The target is an HPF/RaiA family ribosome-associated protein from Flavobacteriaceae.

Target sequence: MNVRIEYIQMPVSESMNTKVRRKLDKLVKKFDSIVKAEVTFKQDNDPAGQGKSCAIEVHAPGARLYVRSYSDNFEKSLNESTRDLKRKLRKRKTAMQRHRGVTP

Starting binder: PSEEERRKRRRKALIKLYSDIIGILYNIFETMEEIFQFLINTLQKIIKNYPGSEAAKIAAILLGIVLIAKLIFMDIMDYLIEEAKRRRRAAN

Here is the predicted structure of the unmutated complex.
Amino acid sequence: MNVRIEYIQMPVSESMNTKVRRKLDKLVKKFDSIVKAEVTFKQDNDPAGQGKSCAIEVHAPGARLYVRSYSDNFEKSLNESTRDLKRKLRKRKTAMQRHRGVTP
Amino acid sequence: PSEEERRKRRRKALIKLYSDIIGILYNIFETMEEIFQFLINTLQKIIKNYPGSEAAKIAAILLGIVLIAKLIFMDIMDYLIEEAKRRRRAAN
């Protein structure tokens, strides 16, 4: 699986890269249809401190799934985006089992 | 503390409240999904390992019921999680 990690207007964090790769490796083990993942970290101008975002886009056969979360901490945003992505992947997998499991 | 600081504290408290609610909803979703997946895997194993048996016939019926229940549960949880996220955004 191809993983790309992008940091918009901010320095790269190798510790965050390691966390992203761990979380995506666990997802790929459960959802083997994932072909590519793009993770984007962005700091928005937010004086209230809630501008730290993590977006994840996942490509699978016949689908593209996208999630984004904002918080005051990039790790929190990554965690929430990962949980949201997992929820969407599980929902898609269940729907595909019903749909494609009927036909050969 | 200034009026701006008090507004910041209230906003932070509301965002934390909805974030805690969202965390609870994710915990419920993930826990129940694991239970559903365990049931599905067990029923599928029975169907695969004992084809044509009475146990396989019963397991097939139960599997259909569990899949429907899982879909209904996932739709309800989708609504609740997305609604809580909308309310958190409105509080910011």

All structures and binding outcomes here are computed predictions, with no experiment behind them.

The first design changes binder leucine 71 to tyrosine and glutamate 82 to lysine. Following these replacements, the target is predicted to be bound far worse than by the starting binder. Leu71 rested against target Thr94 and Arg98, and Glu82 paired with target Arg87. The binder now shifts, and neither new residue holds a contact. Lysine may be repelled by Arg87, but the two effects cannot be separated.

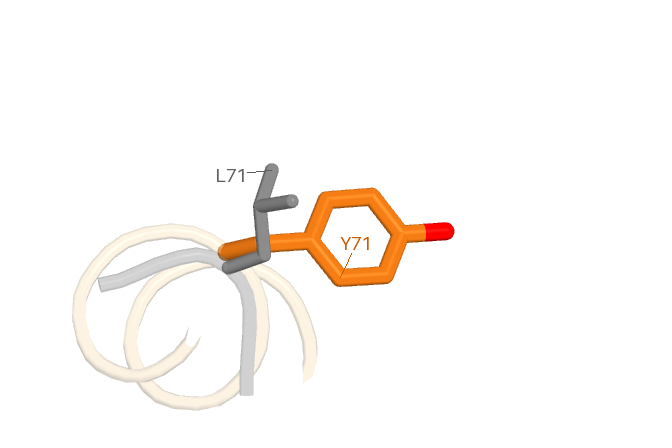
Leucine 71 to tyrosine, with the old binder laid onto the new pose; old side chains are gray, new ones orange, and target residues (none close enough here) blue. Dashes in these pictures mark polar contacts in a single prediction; the description keeps to bonds found in a majority of the models.

For binder glutamate 30 to arginine, the prediction is a large setback. Glu30, on the first helix, formed a salt bridge with target Arg83. Reversing the charge presumably turns attraction into repulsion, and the binder settles differently, with Arg30 near another positive residue, target Lys88.

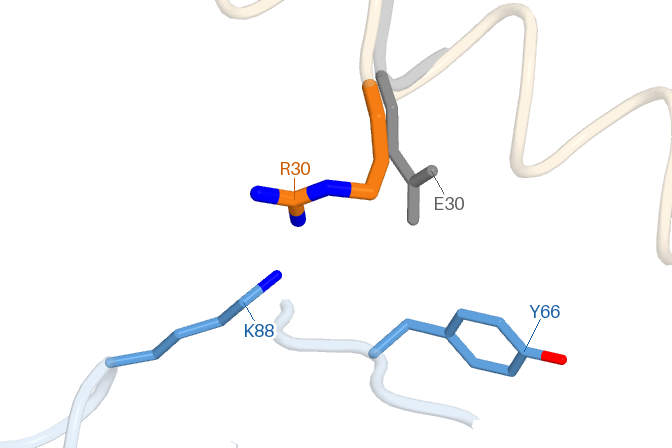
Glutamate 30 to arginine near target Tyr66 and Lys88, with the old binder laid onto the new pose.

After changing binder glutamate 33 to aspartate and arginine 88 to tyrosine, modelled binding is far worse than that of the start. The original residues made salt bridges with target Arg90 and Glu80, respectively. The variant cannot be placed reliably, so there are no new contacts to interpret.

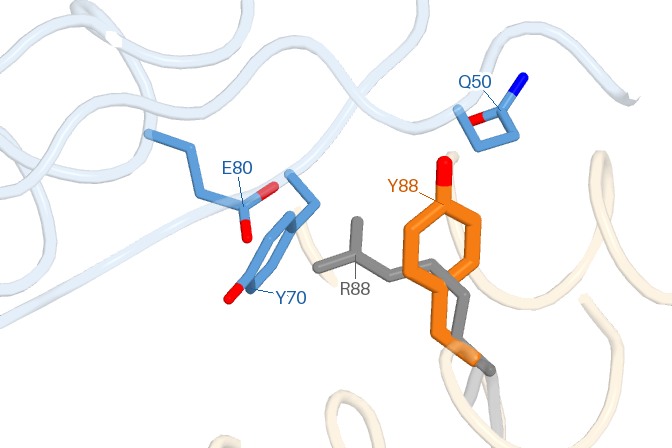
Arginine 88 to tyrosine, laid onto the earlier pose, with target Gln50, Tyr70 and Glu80.

With binder arginine 88 to asparagine alone, predicted affinity drops sharply. The short, neutral amide loses the salt bridge to target Glu80 and finds no other lasting partner. That suggests this charge pair is an important anchor for the end of the second helix.

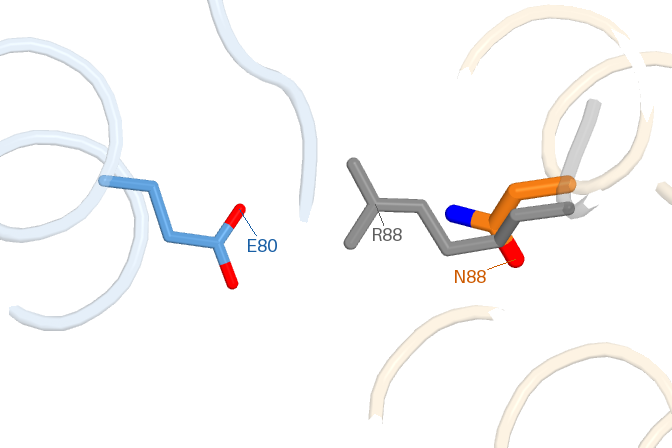
Arginine 88 to asparagine, with target Glu80.

As far as predicted binding goes, changing the binder's last residue, asparagine 92, to glutamate is detrimental. Asn92 only grazed target Asp46 and Gln50. Glutamate leans on Gln50 but brings its negative charge close to Asp46, which probably costs more than the packing returns.

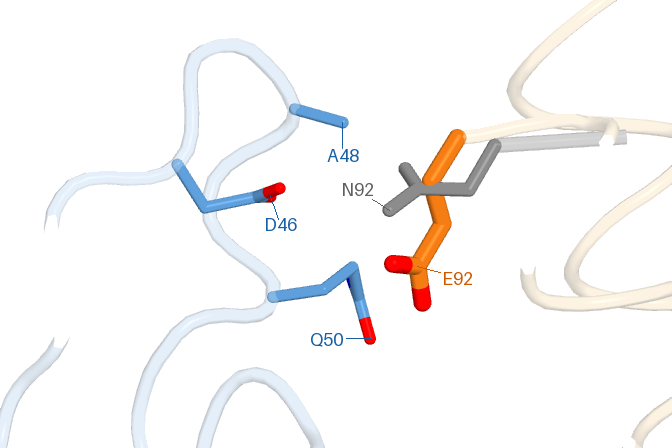
Asparagine 92 to glutamate beside target Asp46, Ala48 and Gln50.

So what about binder aspartate 75 to phenylalanine? It is expected to bind worse than the start. Asp75 paired with target Lys91, whereas the ring holds no contact and the binder adopts another pose. The salt bridge may have helped keep the starting binder in register.

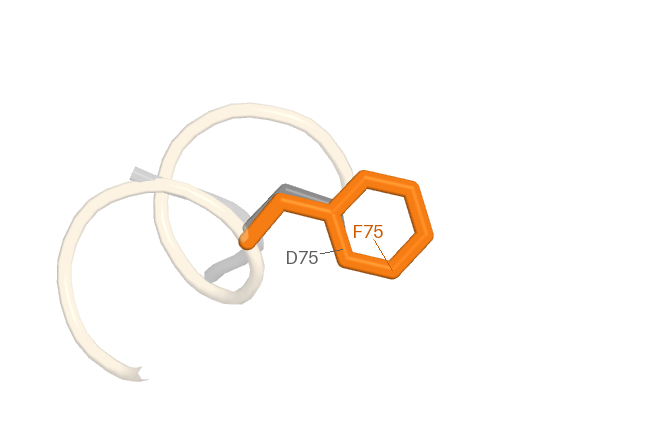
Aspartate 75 to phenylalanine, with the old binder laid onto the new pose and no target residue near enough to draw.

Following three binder replacements, tyrosine 26 to aspartate, aspartate 78 to alanine and isoleucine 81 to tryptophan, predicted binding is far worse. Tyr26 lay across target Glu80, Arg83 and Asp84, Asp78 bridged target Arg87 and Lys91, and Ile81 touched that same Arg87. No dependable pose emerges. An acid beside acids, lost salt bridges and extra bulk could each contribute.

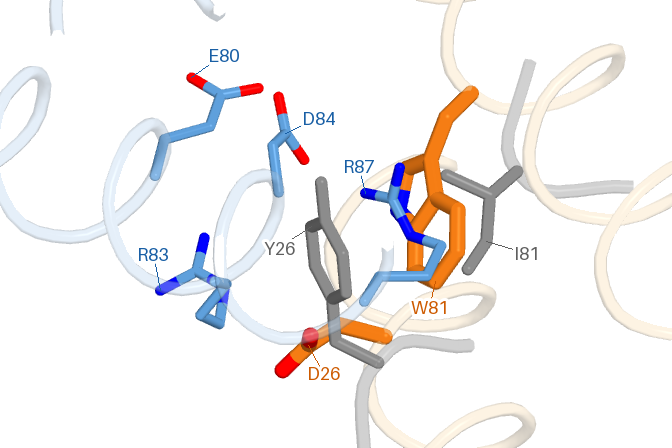
Tyrosine 26 to aspartate and isoleucine 81 to tryptophan, with target Glu80, Arg83, Asp84 and Arg87.

For binder isoleucine 68 to aspartate, the computed result is a large improvement. The isoleucine, on the second helix, had no stable partner. Aspartate lies against target Arg98 and forms a salt bridge with it, apparently adding an anchor at the end of the target's positively charged helix. This becomes the best design so far and the base for what follows.

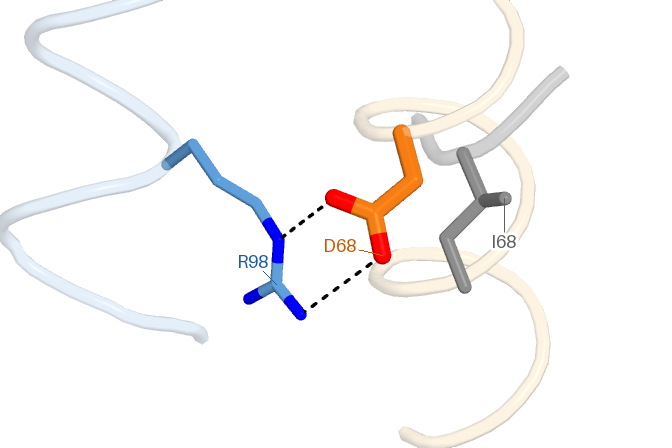
Isoleucine 68 to aspartate, with target Arg98.

After changing binder phenylalanine 29 to tyrosine, alanine 60 to serine and glycine 64 to threonine, modelled binding is far worse than that of the best design so far. Phe29 lay against target Arg87, while Ala60 and Gly64 brushed target Val102 and Arg98. In the new pose, Tyr29 meets target Arg64 and hydrogen-bonds to its backbone, and the other two lose touch. The small residues may have allowed a closer approach, but no replacement is isolated.

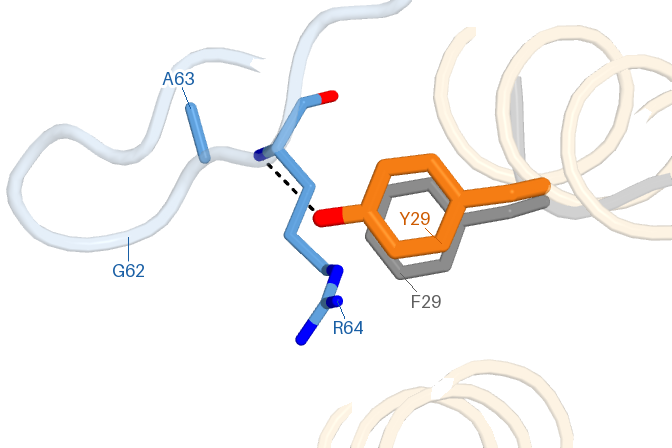
Phenylalanine 29 to tyrosine near target Gly62, Ala63 and Arg64, with the old binder laid onto the new pose.

With binder glutamate 33 to tyrosine, aspartate 68 to glutamate and asparagine 92 to histidine, predicted affinity falls steeply. Tyr33 still touches target Arg90 but cannot pair with its charge, although binder Glu34 steps in. Glu68 keeps the bridge to target Arg98 without the packing, and binder Leu67 comes away from target Gln97 and Arg98. His92 preserves the asparagine's contacts, so the other two replacements are the likelier causes.

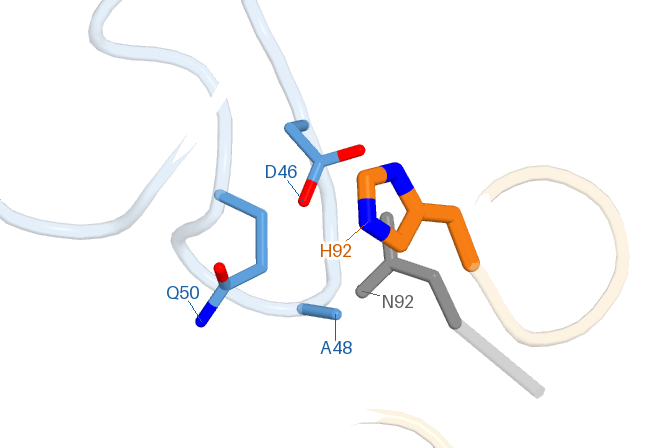
Asparagine 92 to histidine beside target Asp46, Ala48 and Gln50.

In terms of predicted binding, changing binder glycine 23 to glutamate and lysine 70 to alanine is beneficial. Glu23 adds a salt bridge to target Arg83 where glycine offered nothing. Ala70 gives up the lysine's hydrogen bond and most of its contact with target Thr94, but binder Met74 now reaches that threonine, and binder Gln37 hydrogen-bonds to target Arg90. The new charge pair is a plausible cause, though not tested alone. Both replacements are carried forward.

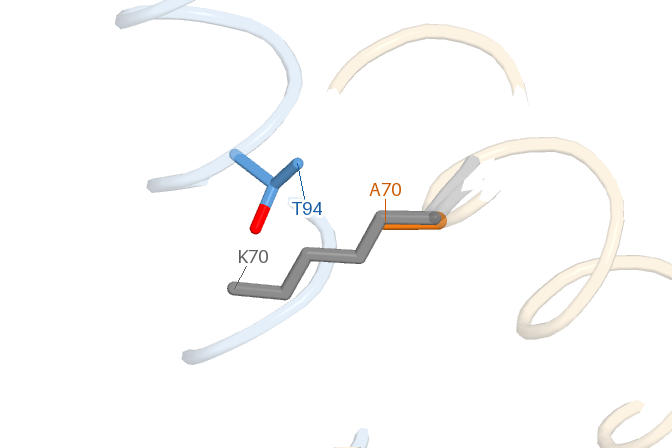
Lysine 70 to alanine, with target Thr94.

Then there is binder phenylalanine 29 to tyrosine on its own: it is expected to bind about the same, and is not kept. Either ring rests on target Arg87. Among other adjustments, binder Ser19 gains a hydrogen bond to target Lys76, while binder Asn27 loses one to target Arg83. Tyrosine alone therefore seems unlikely to explain the earlier setback involving positions 60 and 64, although the background differs.

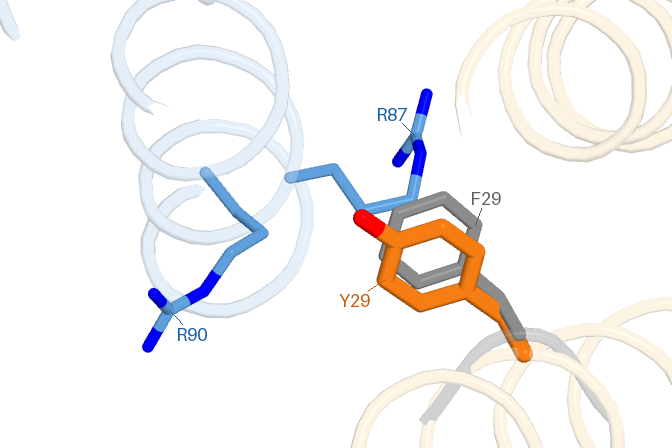
Phenylalanine 29 to tyrosine, with target Arg87 and Arg90.

Following the replacements of binder tyrosine 26 to histidine, aspartate 78 to tyrosine and arginine 89 to glutamate, the target is predicted to be bound far worse, with no trustworthy pose. Tyr26 hydrogen-bonded to target Asp84 and the Glu80 backbone, Asp78 paired with target Arg87 and Lys91, and Arg89 paired with target Asp46. Removing one complementary charge and reversing another could explain the loss.

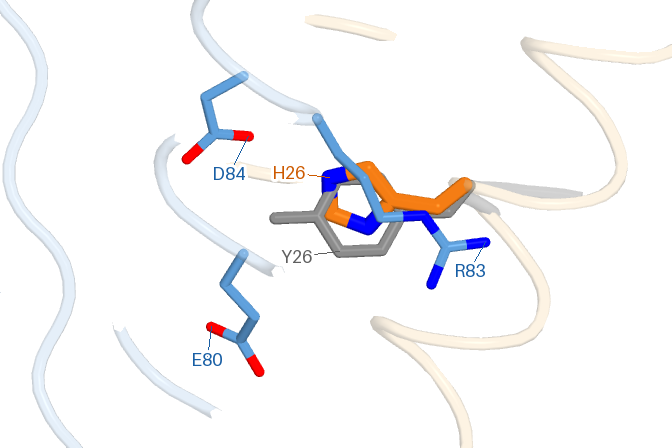
Tyrosine 26 to histidine, laid onto the earlier pose, with target Glu80, Arg83 and Asp84.

For binder phenylalanine 29 to tyrosine, glutamate 33 to aspartate and asparagine 92 to valine, the prediction is an improvement, and all three are kept. Tyr29 stays on target Arg87, and Asp33 retains the bridge to target Arg90. Val92 trades a hydrogen bond to target Asp46 for packing, while binder Arg11 settles onto target Pro47 and Ala48. A better fit to that loop may account for the gain, though no single replacement can claim it. Since Asp33 is tolerated here, suspicion for the third design falls on losing binder Arg88.

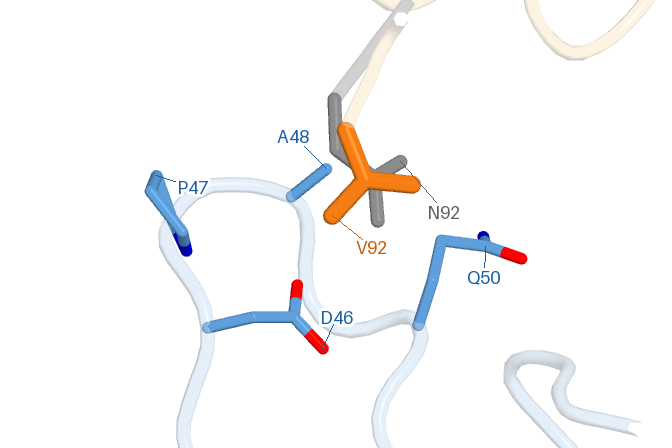
Asparagine 92 to valine beside target Asp46, Pro47, Ala48 and Gln50.

After changing binder leucine 71 to tyrosine alone, modelled binding is on par with that of the best design so far, so leucine stays. The ring keeps contact with target Thr94, Ala95 and Arg98 and adds Lys91, but binder Asp68 loses its packing and binder Arg11 a hydrogen bond. This tolerance hints that binder Lys82 was the trouble in the first design, albeit in a different background.

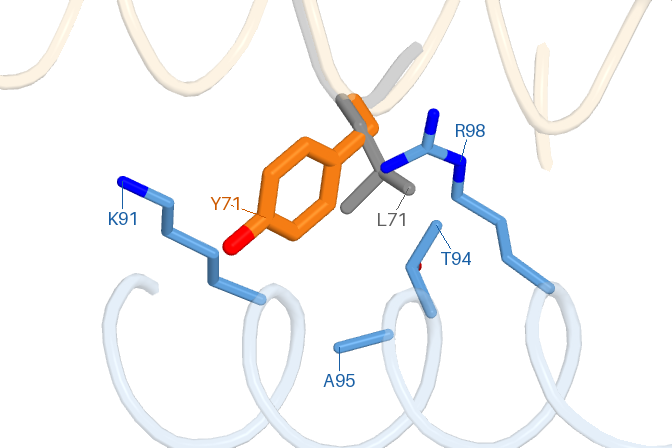
Leucine 71 to tyrosine, with target Lys91, Thr94, Ala95 and Arg98.

With binder tyrosine 29 to asparagine, predicted affinity stays about the same, and the replacement is not adopted. Asn29 hardly reaches target Arg87, while binder Asn27 regains its hydrogen bond to target Arg83. The ring's packing seems either modest in value or readily offset.

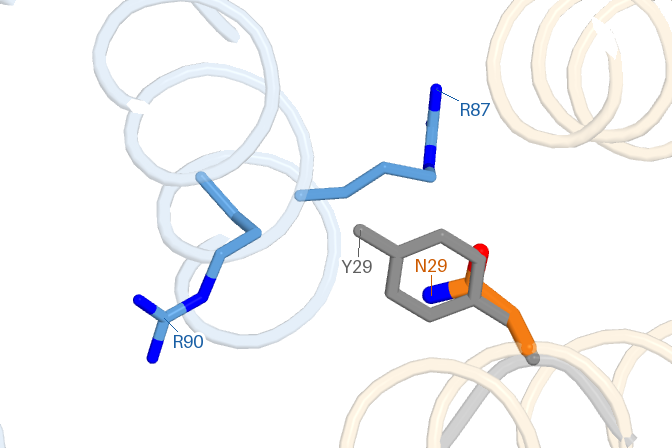
Tyrosine 29 to asparagine, with target Arg87 and Arg90.

As far as computed binding goes, changing binder leucine 67 to glutamine and aspartate 75 to tyrosine is neutral, and neither is kept. Gln67 stays on target Arg98 and exchanges Gln97 for Thr94. Tyr75 lies against target Lys91 without the salt bridge, while binder Glu82 gains a bridge to target Lys88. Phenylalanine at 75 hurt earlier; perhaps the anchors added since then make the aspartate dispensable.

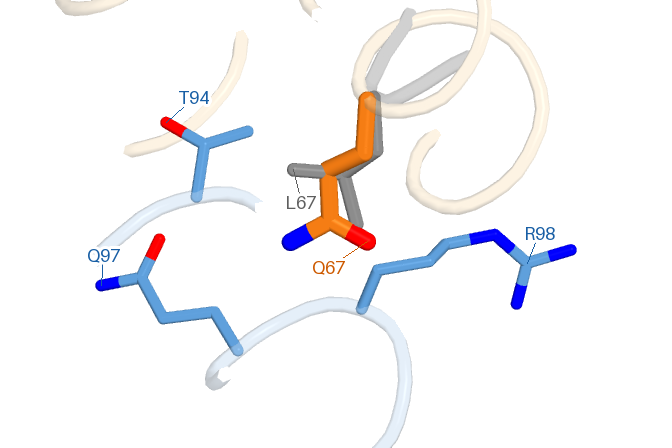
Leucine 67 to glutamine, with target Thr94, Gln97 and Arg98.

And binder tyrosine 26 to asparagine with methionine 74 to alanine? This design is expected to bind about the same, and is set aside. Asn26 touches only target Arg83, without the tyrosine's hydrogen bonds, and Ala74 only target Lys91. Binder Asn27 and Lys85 gain hydrogen bonds, but the latter loses its bridge to target Glu80. The contacts do not really explain why so much loss is tolerated.

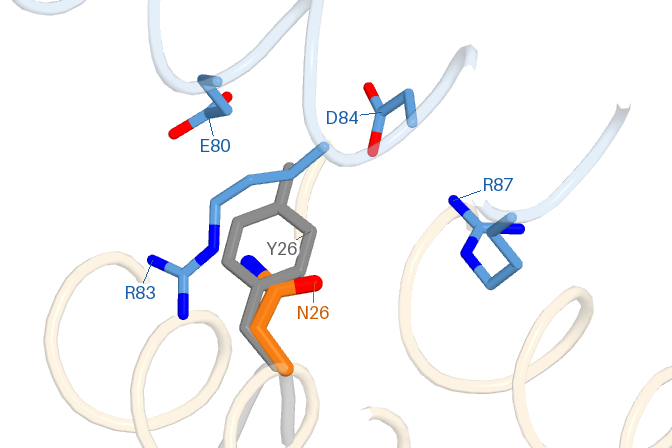
Tyrosine 26 to asparagine, with target Glu80, Arg83, Asp84 and Arg87.

Following the replacement of binder valine 92 to alanine, the target is predicted to be bound about as well, and valine stays. Alanine keeps contact with target Gln50 but not Asp46, and binder Arg11 lets go of target Pro47. Those particular contacts thus seem inessential, which weakens them as an explanation for the earlier gain.

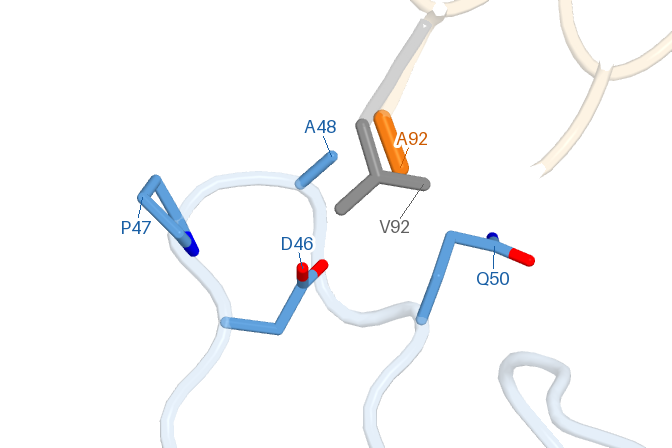
Valine 92 to alanine beside target Asp46, Pro47, Ala48 and Gln50.

The best design overall carries Glu23, Tyr29, Asp33, Asp68, Ala70 and Val92. Its interface is modelled with confidence, and it is predicted to bind far better than the start.

Final sequence: PSEEERRKRRRKALIKLYSDIIEILYNIYETMDEIFQFLINTLQKIIKNYPGSEAAKIAAILLGIVLDAALIFMDIMDYLIEEAKRRRRAAV

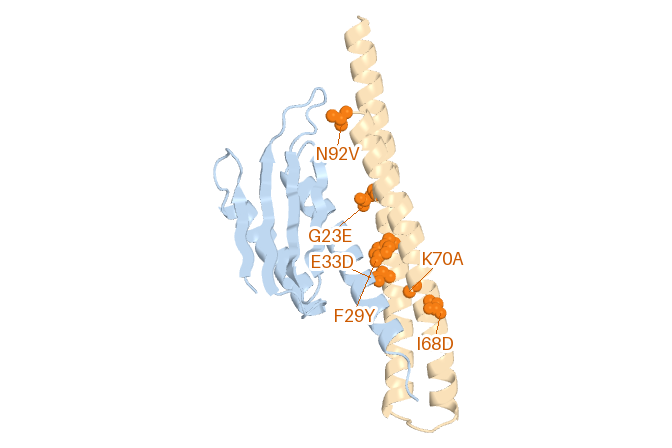
The final complex, with the target pale blue, the binder pale orange and side chains that differ from the start as orange spheres.

The predictions favor a binder that matches the charges along the target's helix. They call for acids at binder positions 23 and 30 facing target Arg83, at 33 facing Arg90, at 78 and 82 around Arg87, and at 68 facing Arg98. Toward the binder's end the preference reverses, with its Lys85, Arg88 and Arg89 meeting target Asp84, Glu80 and Asp46. Single replacements make the strongest case for binder Glu30, Asp68 and Arg88; the rest is inferred from contacts and combined changes.

Packing looks more forgiving. Binder positions 26, 29, 67, 71 and 74 accept quite different side chains in the later designs, as does 75, and position 92 does well with valine or alanine. The predictions argue against reversing paired charges, removing binder Arg88 or placing an acid beside target Asp46, and more tentatively against an acid at binder position 26 or larger polar residues at 60 and 64.